Mutations in a minibinder against a DUF2384 domain-containing protein

The site on this target, a DUF2384 domain-containing protein from Sphingomonadaceae, posed a problem of mixed chemistry. Small and nonpolar side chains lay among amides and charged groups, on both helices and loops, so a binder had to cover a greasy surface without stranding the polar groups beside it. All structures here were predicted, and each mutation's effect was judged by calculation rather than measured.

Target sequence: MNRPFAKRFNAPRLSPPEAARQGSATNAALKALGATEAVRFLNAHHDGLGGRPIDLAVASAEGLLAVETHLSSLPRE

Starting binder, 72 residues: SSLYEKILSRLGPDGAYILREIEKYYDDEVLSIIFETLEEVLDEHPDDEEAIKTVIQMFHDNILRILEEEKQ

Modelled complex:
Amino acid sequence: MNRPFAKRFNAPRLSPPEAARQGSATNAALKALGATEAVRFLNAHHDGLGGRPIDLAVASAEGLLAVETHLSSLPRE
Amino acid sequence: SSLYEKILSRLGPDGAYILREIEKYYDDEVLSIIFETLEEVLDEHPDDEEAIKTVIQMFHDNILRILEEEKQ
């Protein structure tokens, strides 16, 4: 089936910098928390950070830094 | 073996399908970044079977969001 050329969106589509930040945040969470807890952390609303950590990281370099800083403050597992 | 084959060996059948969906939906520039991320994860988490799956699921979730929005 041929899809028509999709509307330009989608808002969820990642640009190259956004994809890089998503990868960095996911890898940082894996390192700090392990796979199970990384998934929970990245996808759950975090009041201290002000949103889902994965969304914050994708949205801006400042968001990625906030997520990485938070993870760096945790005890190592 | 190639990076692709290393990734597939960790994923199993369910993950292989998801990786093909990622290849289908993302353009080459983003795919290069995704594969660089996966290579880094393989190097840093060699014994963690779920690490590769976690990264792939995160990128696949973006595709699922796109598809869900198209249904609206």

The binder met the target mainly through its third and fourth helices. Each mutant was compared with the parent sequence, meaning the best design up to that point.

Ile33Trp, in the binder's third helix, was strongly disfavored by the calculation. Isoleucine had rested against the target's Pro16, Ala19 and Ala20, and with tryptophan the complex could not be placed reliably. A rigid indole was probably too large for a spot where the helices approached so closely.

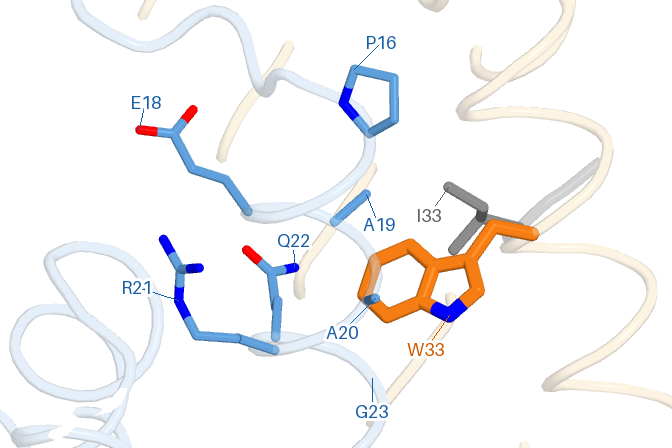
Ile33Trp laid onto the parent's pose near target Pro16, Ala19 and Ala20, with the old side chain gray, the new one orange and target residues blue. These views use one predicted model apiece and draw its polar contacts as dashes; the text goes by what most predictions agree on, which may be fewer bonds.

Thr54Lys, in the fourth helix, ranked far worse. Threonine had touched the target's Leu30, whereas the lysine mutant had no dependable binding geometry. A long, charged side chain probably could not stay solvated against this nonpolar patch.

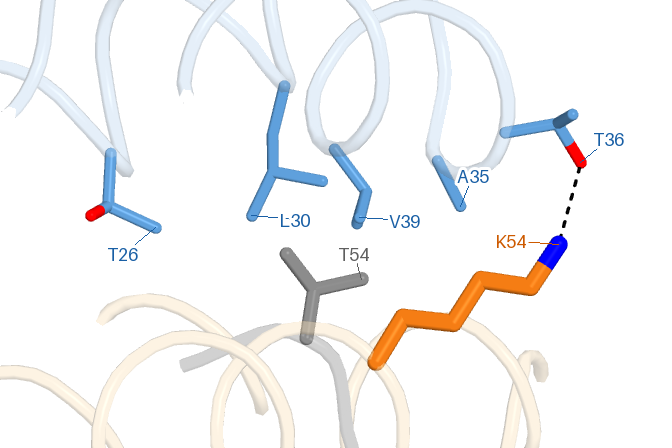
Thr54Lys with target Thr26, Leu30, Ala35 and Val39.

The calculation favored Ile66Leu, late in the fourth helix. Isoleucine had lain against the target's Pro12 and Arg13, while leucine met Ala11 and Pro12. Elsewhere, binder Tyr26 gained a backbone hydrogen bond to target Lys7, and binder Asn62 lost contact with target Leu14. Moving the branch one carbon outward may have suited the target's loop better, and leucine is also the better helix former. This mutant became the parent sequence.

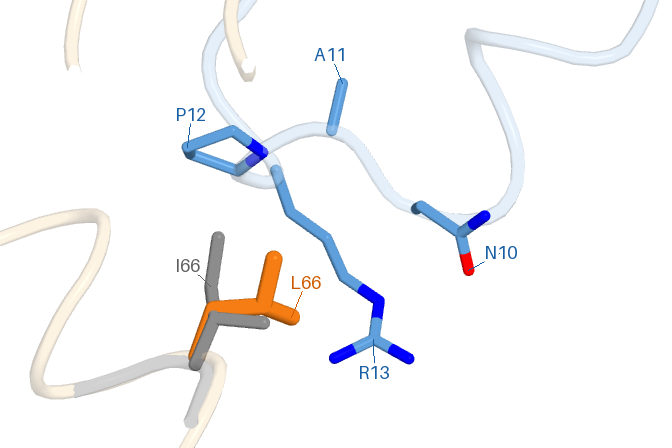
Ile66Leu, with the old binder laid onto the new pose, beside target Asn10, Ala11, Pro12 and Arg13.

Phe59Pro, in the middle of the fourth helix, ranked much worse. The ring had covered the target's Leu14, Ala19, Gln22 and Gly23, but proline only grazed Gln22. Binder Tyr26 and Val30 picked up contacts with Leu14, yet the hydrogen bonds from binder Tyr26, Glu44 and Met58 disappeared. Proline removed a broad nonpolar surface and probably distorted the helix too, and this mutant could not separate the two effects.

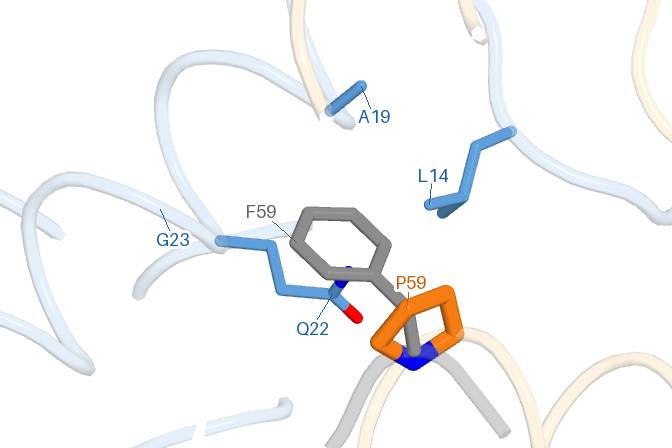
Phe59Pro with target Leu14, Ala19, Gln22 and Gly23.

Tyr26Phe, in the loop before the binder's third helix, was heavily disfavored. Tyrosine had leaned on the target's Pro12 and made the backbone hydrogen bond to Lys7, while phenylalanine left the binder's placement uncertain. Only the hydroxyl had been removed, which suggested that it mattered, although the contacts did not establish how.

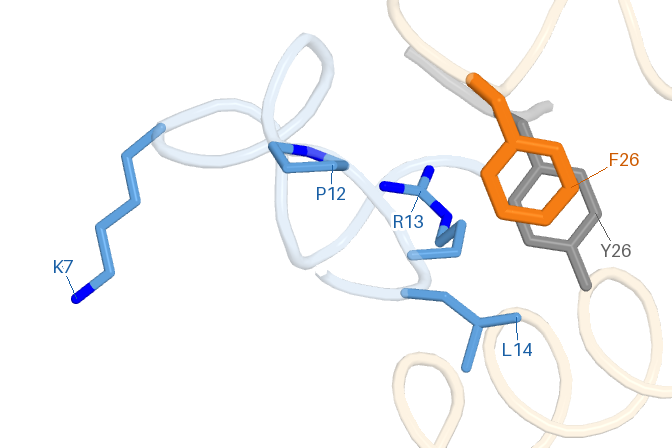
Tyr26Phe with target Lys7, Pro12, Arg13 and Leu14.

With Met58Asn, in the fourth helix, the design ranked far worse. Methionine had reached the target's Leu42 and Ile54 and shared a backbone hydrogen bond with Gln22. No trustworthy complex emerged for asparagine, whose short, polar side chain presumably could not replace that flexible, nonpolar reach.

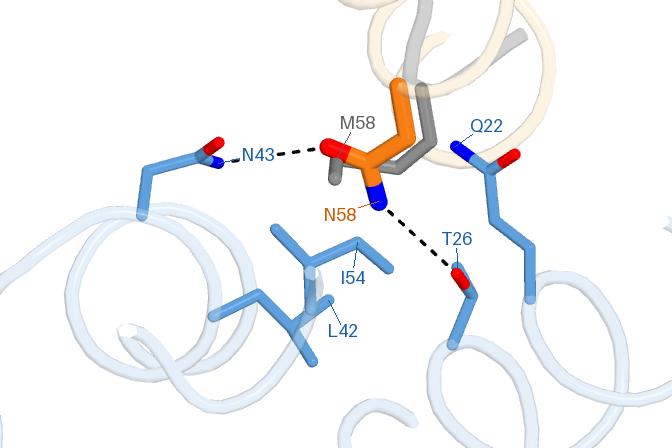
Met58Asn with target Gln22, Leu42 and Ile54.

Ala51Gly, early in the fourth helix, was strongly disfavored. The alanine methyl had sat against the target's Leu30, and without it the prediction found no convincing arrangement. Glycine both removed that contact and made the backbone more flexible, and either could have contributed.

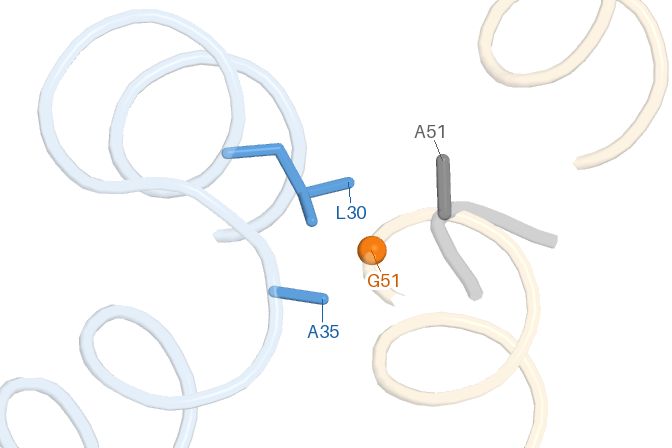
Ala51Gly laid onto the parent's pose near target Leu30 and Ala35.

Glu44Asp, at the end of the third helix, ranked about level with the parent sequence. Like glutamate, aspartate formed a hydrogen bond to the target's Asn27 and a salt bridge with Lys31, and it also lay against that lysine. Binder Tyr26 lost its bond to target Lys7 at no evident net cost. A carboxylate seemed to serve at either length, and Glu44 was retained.

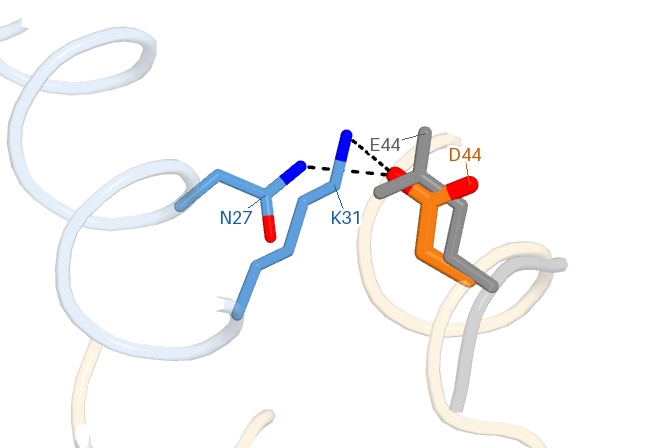
Glu44Asp with target Asn27 and Lys31.

Thr54Val, in the fourth helix, ranked better. Threonine had touched only the target's Leu30, whereas valine also reached Ala35 and Val39, and binder Val41 came into contact with Leu30. Exchanging a hydroxyl for a methyl kept nearly the same shape while removing a polar group. Together with the lysine result, this suggested that the patch preferred a compact, nonpolar partner. Val54 joined Leu66 in the parent sequence.

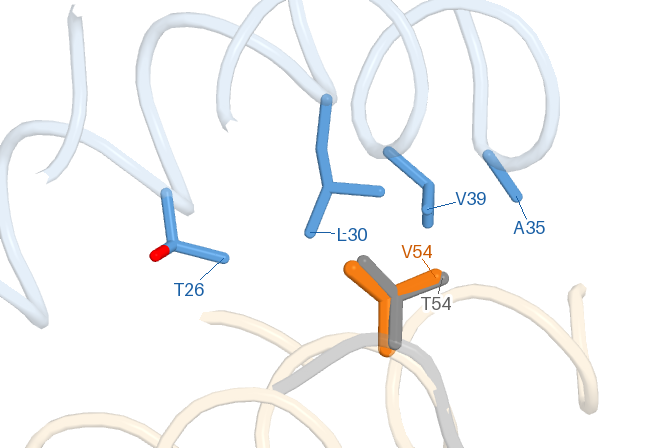
Thr54Val with target Thr26, Leu30, Ala35 and Val39.

The calculation was essentially indifferent to Leu31Ile in the third helix. Neither side chain had a persistent contact with the target, so a conservative exchange had little to alter directly. Binder Met58 gained a contact with target Asn43 without apparent benefit, and the mutation was not kept.

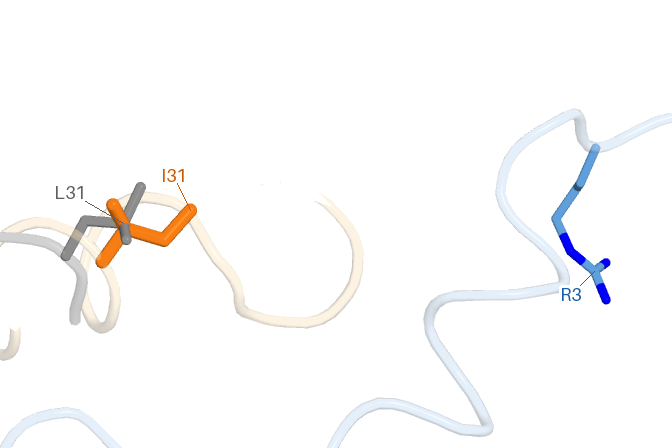
Leu31Ile with target Arg3.

Ala51Gly was tried again, now alongside Val54, and ranked far worse. Removing the methyl that met the target's Leu30 once more left no reliable complex. The extra packing from valine, one helical turn away, evidently did not compensate.

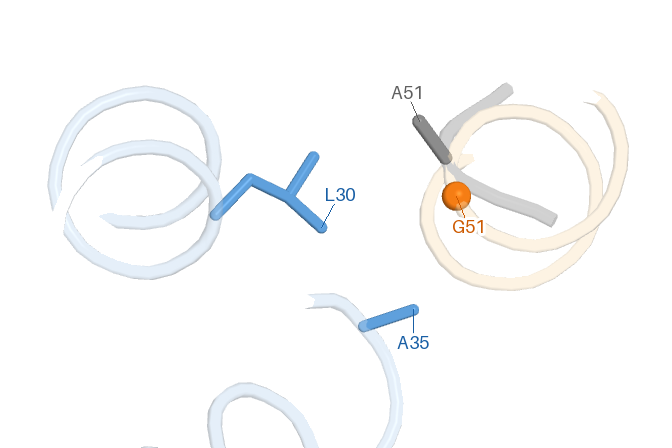
Ala51Gly with target Leu30 and Ala35.

Glu50Gln, near the start of the fourth helix, left the ranking about where it was. Both residues merely brushed the target's Ala35. With no salt bridge to the target at stake, the charge seemed to matter little, and Glu50 stayed.

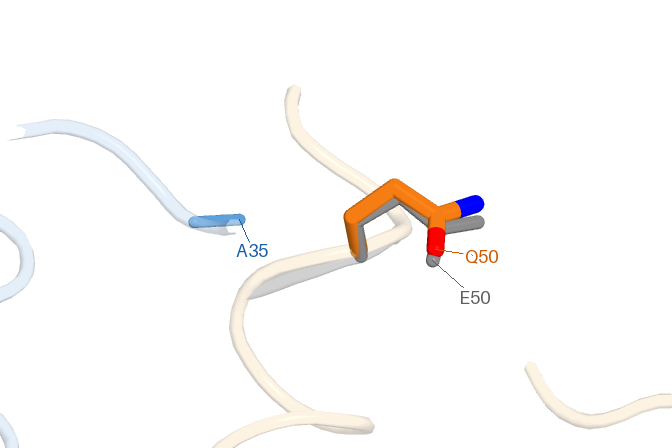
Glu50Gln with target Ala35.

Glu40Leu, in the third helix, was favored by the calculation. Glutamate had formed a hydrogen bond to the target's Asn27, which leucine only skimmed, so the contacts did not explain the gain. Possibly the bond had not repaid the cost of partly desolvating a carboxylate, since binder Glu44 and His45 already offered Asn27 partners. Leu40 was carried into the parent sequence.

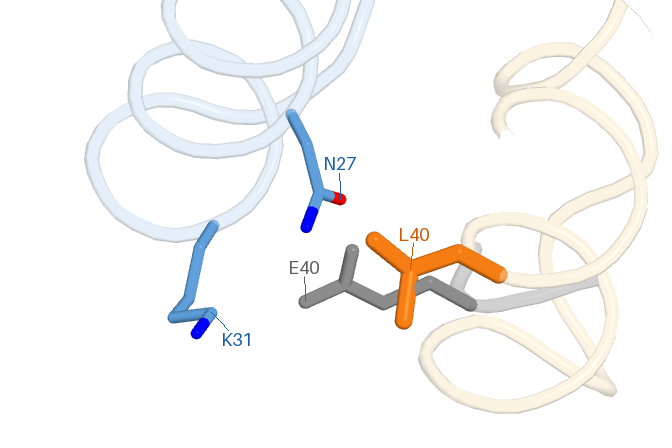
Glu40Leu with target Asn27 and Lys31.

Glu29Ile, early in the third helix, was sharply disfavored. Both side chains lay against the target's Pro16, leaving no visible change in contacts to account for the drop. One possibility was the binder's own fold, because glutamate suits the first turn of a helix better than a beta-branched, nonpolar residue does.

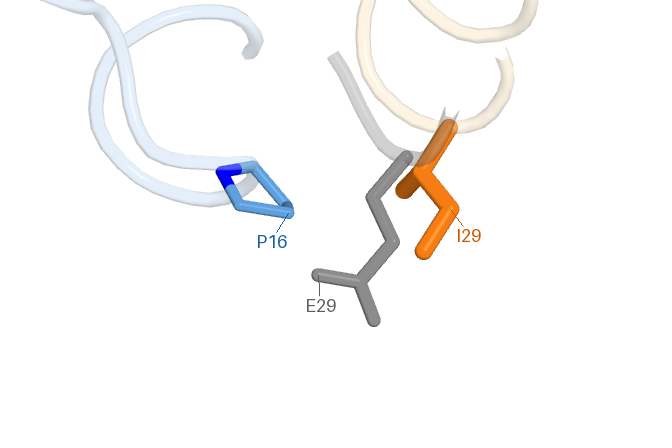
Glu29Ile with target Pro16.

Asp48Phe, in the loop between the third and fourth helices, ranked much worse. Aspartate had made only glancing contact with the target's Ala35, yet the mutant could not be positioned with confidence. So slight a contact hardly explained the loss. Aspartate often caps a helix, and phenylalanine may have disturbed the turn or crowded the target.

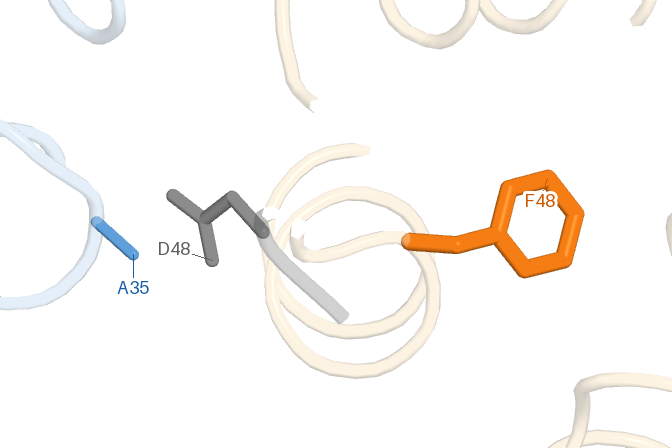
Asp48Phe laid onto the parent's pose near target Ala35.

Asp27Pro, in the loop before the third helix, made no clear difference to the ranking. Aspartate had no lasting contact with the target, and proline just reached Lys7 and Ala11. This peripheral loop position apparently accommodated the ring, unlike the helical position 59, but the parent sequence kept Asp27.

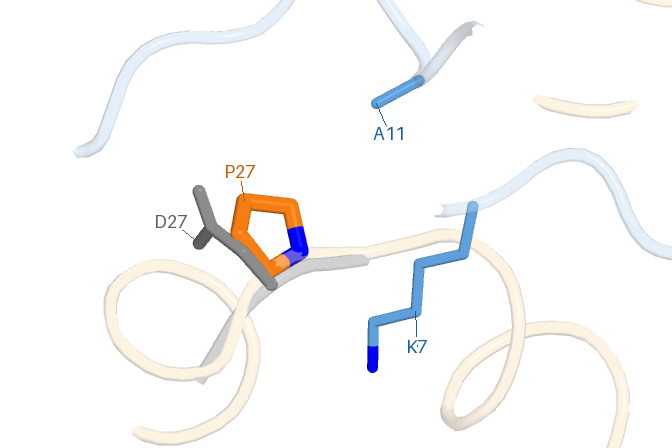
Asp27Pro with target Lys7 and Ala11.

Glu44Ile, at the end of the third helix, was strongly disfavored by the calculation. The hydrogen bond to the target's Asn27 and the salt bridge with Lys31 vanished, and isoleucine made no steady contact in their place. Binder Val41 and His45 also lost contact with target Leu30, and His45 lost its bond to Asn27. Since aspartate had been tolerated, the carboxylate probably held this end of the helix against the target.

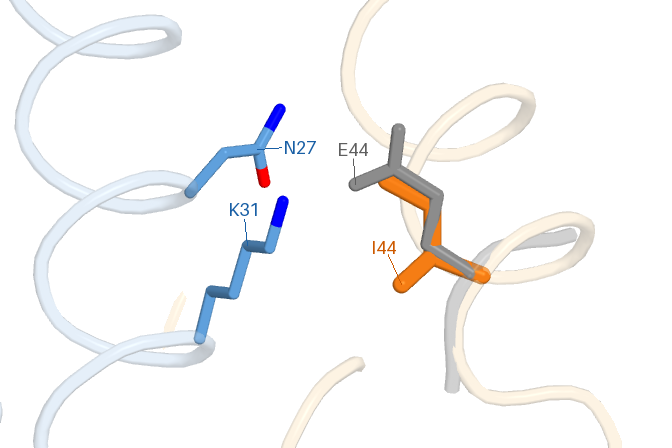
Glu44Ile with target Asn27 and Lys31.

The best design overall was Glu40Leu/Thr54Val/Ile66Leu. It ranked far better than the starting binder, and its interface was predicted with confidence.

Final binder: SSLYEKILSRLGPDGAYILREIEKYYDDEVLSIIFETLELVLDEHPDDEEAIKVVIQMFHDNILRLLEEEKQ

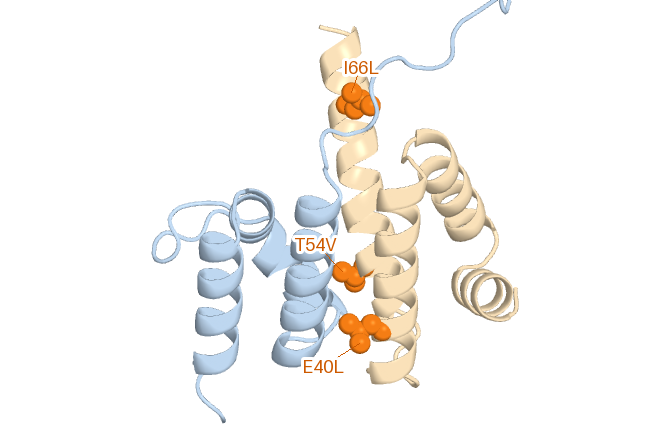
The whole final complex, with the target pale blue, the binder pale orange and the side chains of Glu40Leu/Thr54Val/Ile66Leu as orange spheres.

The predictions favored a closely fitted nonpolar core. Binder Ile33 covered target Pro16, Ala19 and Ala20, Phe59 spread over target Leu14, Ala19 and Gln22, and Met58 reached target Leu42. Around the target's Leu30, they favored the small methyl of binder Ala51 and a compact nonpolar residue at position 54, where valine extended the contact to Ala35 and Val39. Against the target's Pro12 loop, they preferred tyrosine at binder position 26 and leucine at 66.

At the polar edge, the calculation favored a carboxylate of either length at binder position 44, facing target Asn27 and Lys31, but preferred leucine to glutamate at 40. The final model also paired binder His45 with target Asn27, Asn62 with Gln22, Arg65 with Asp55 and Glu70 with Arg8. None of those binder residues was mutated, and Arg65 also sat near the like charge of target Arg52.

The predictions argued against tryptophan at binder position 33, lysine at 54, asparagine at 58, glycine at 51, proline at 59 and removal of the Tyr26 hydroxyl. They also disfavored the nonpolar replacements tried for binder Glu29, Glu44 and Asp48, so added hydrophobicity was favored only at particular positions, and even an acid that scarcely met the target could be worth keeping.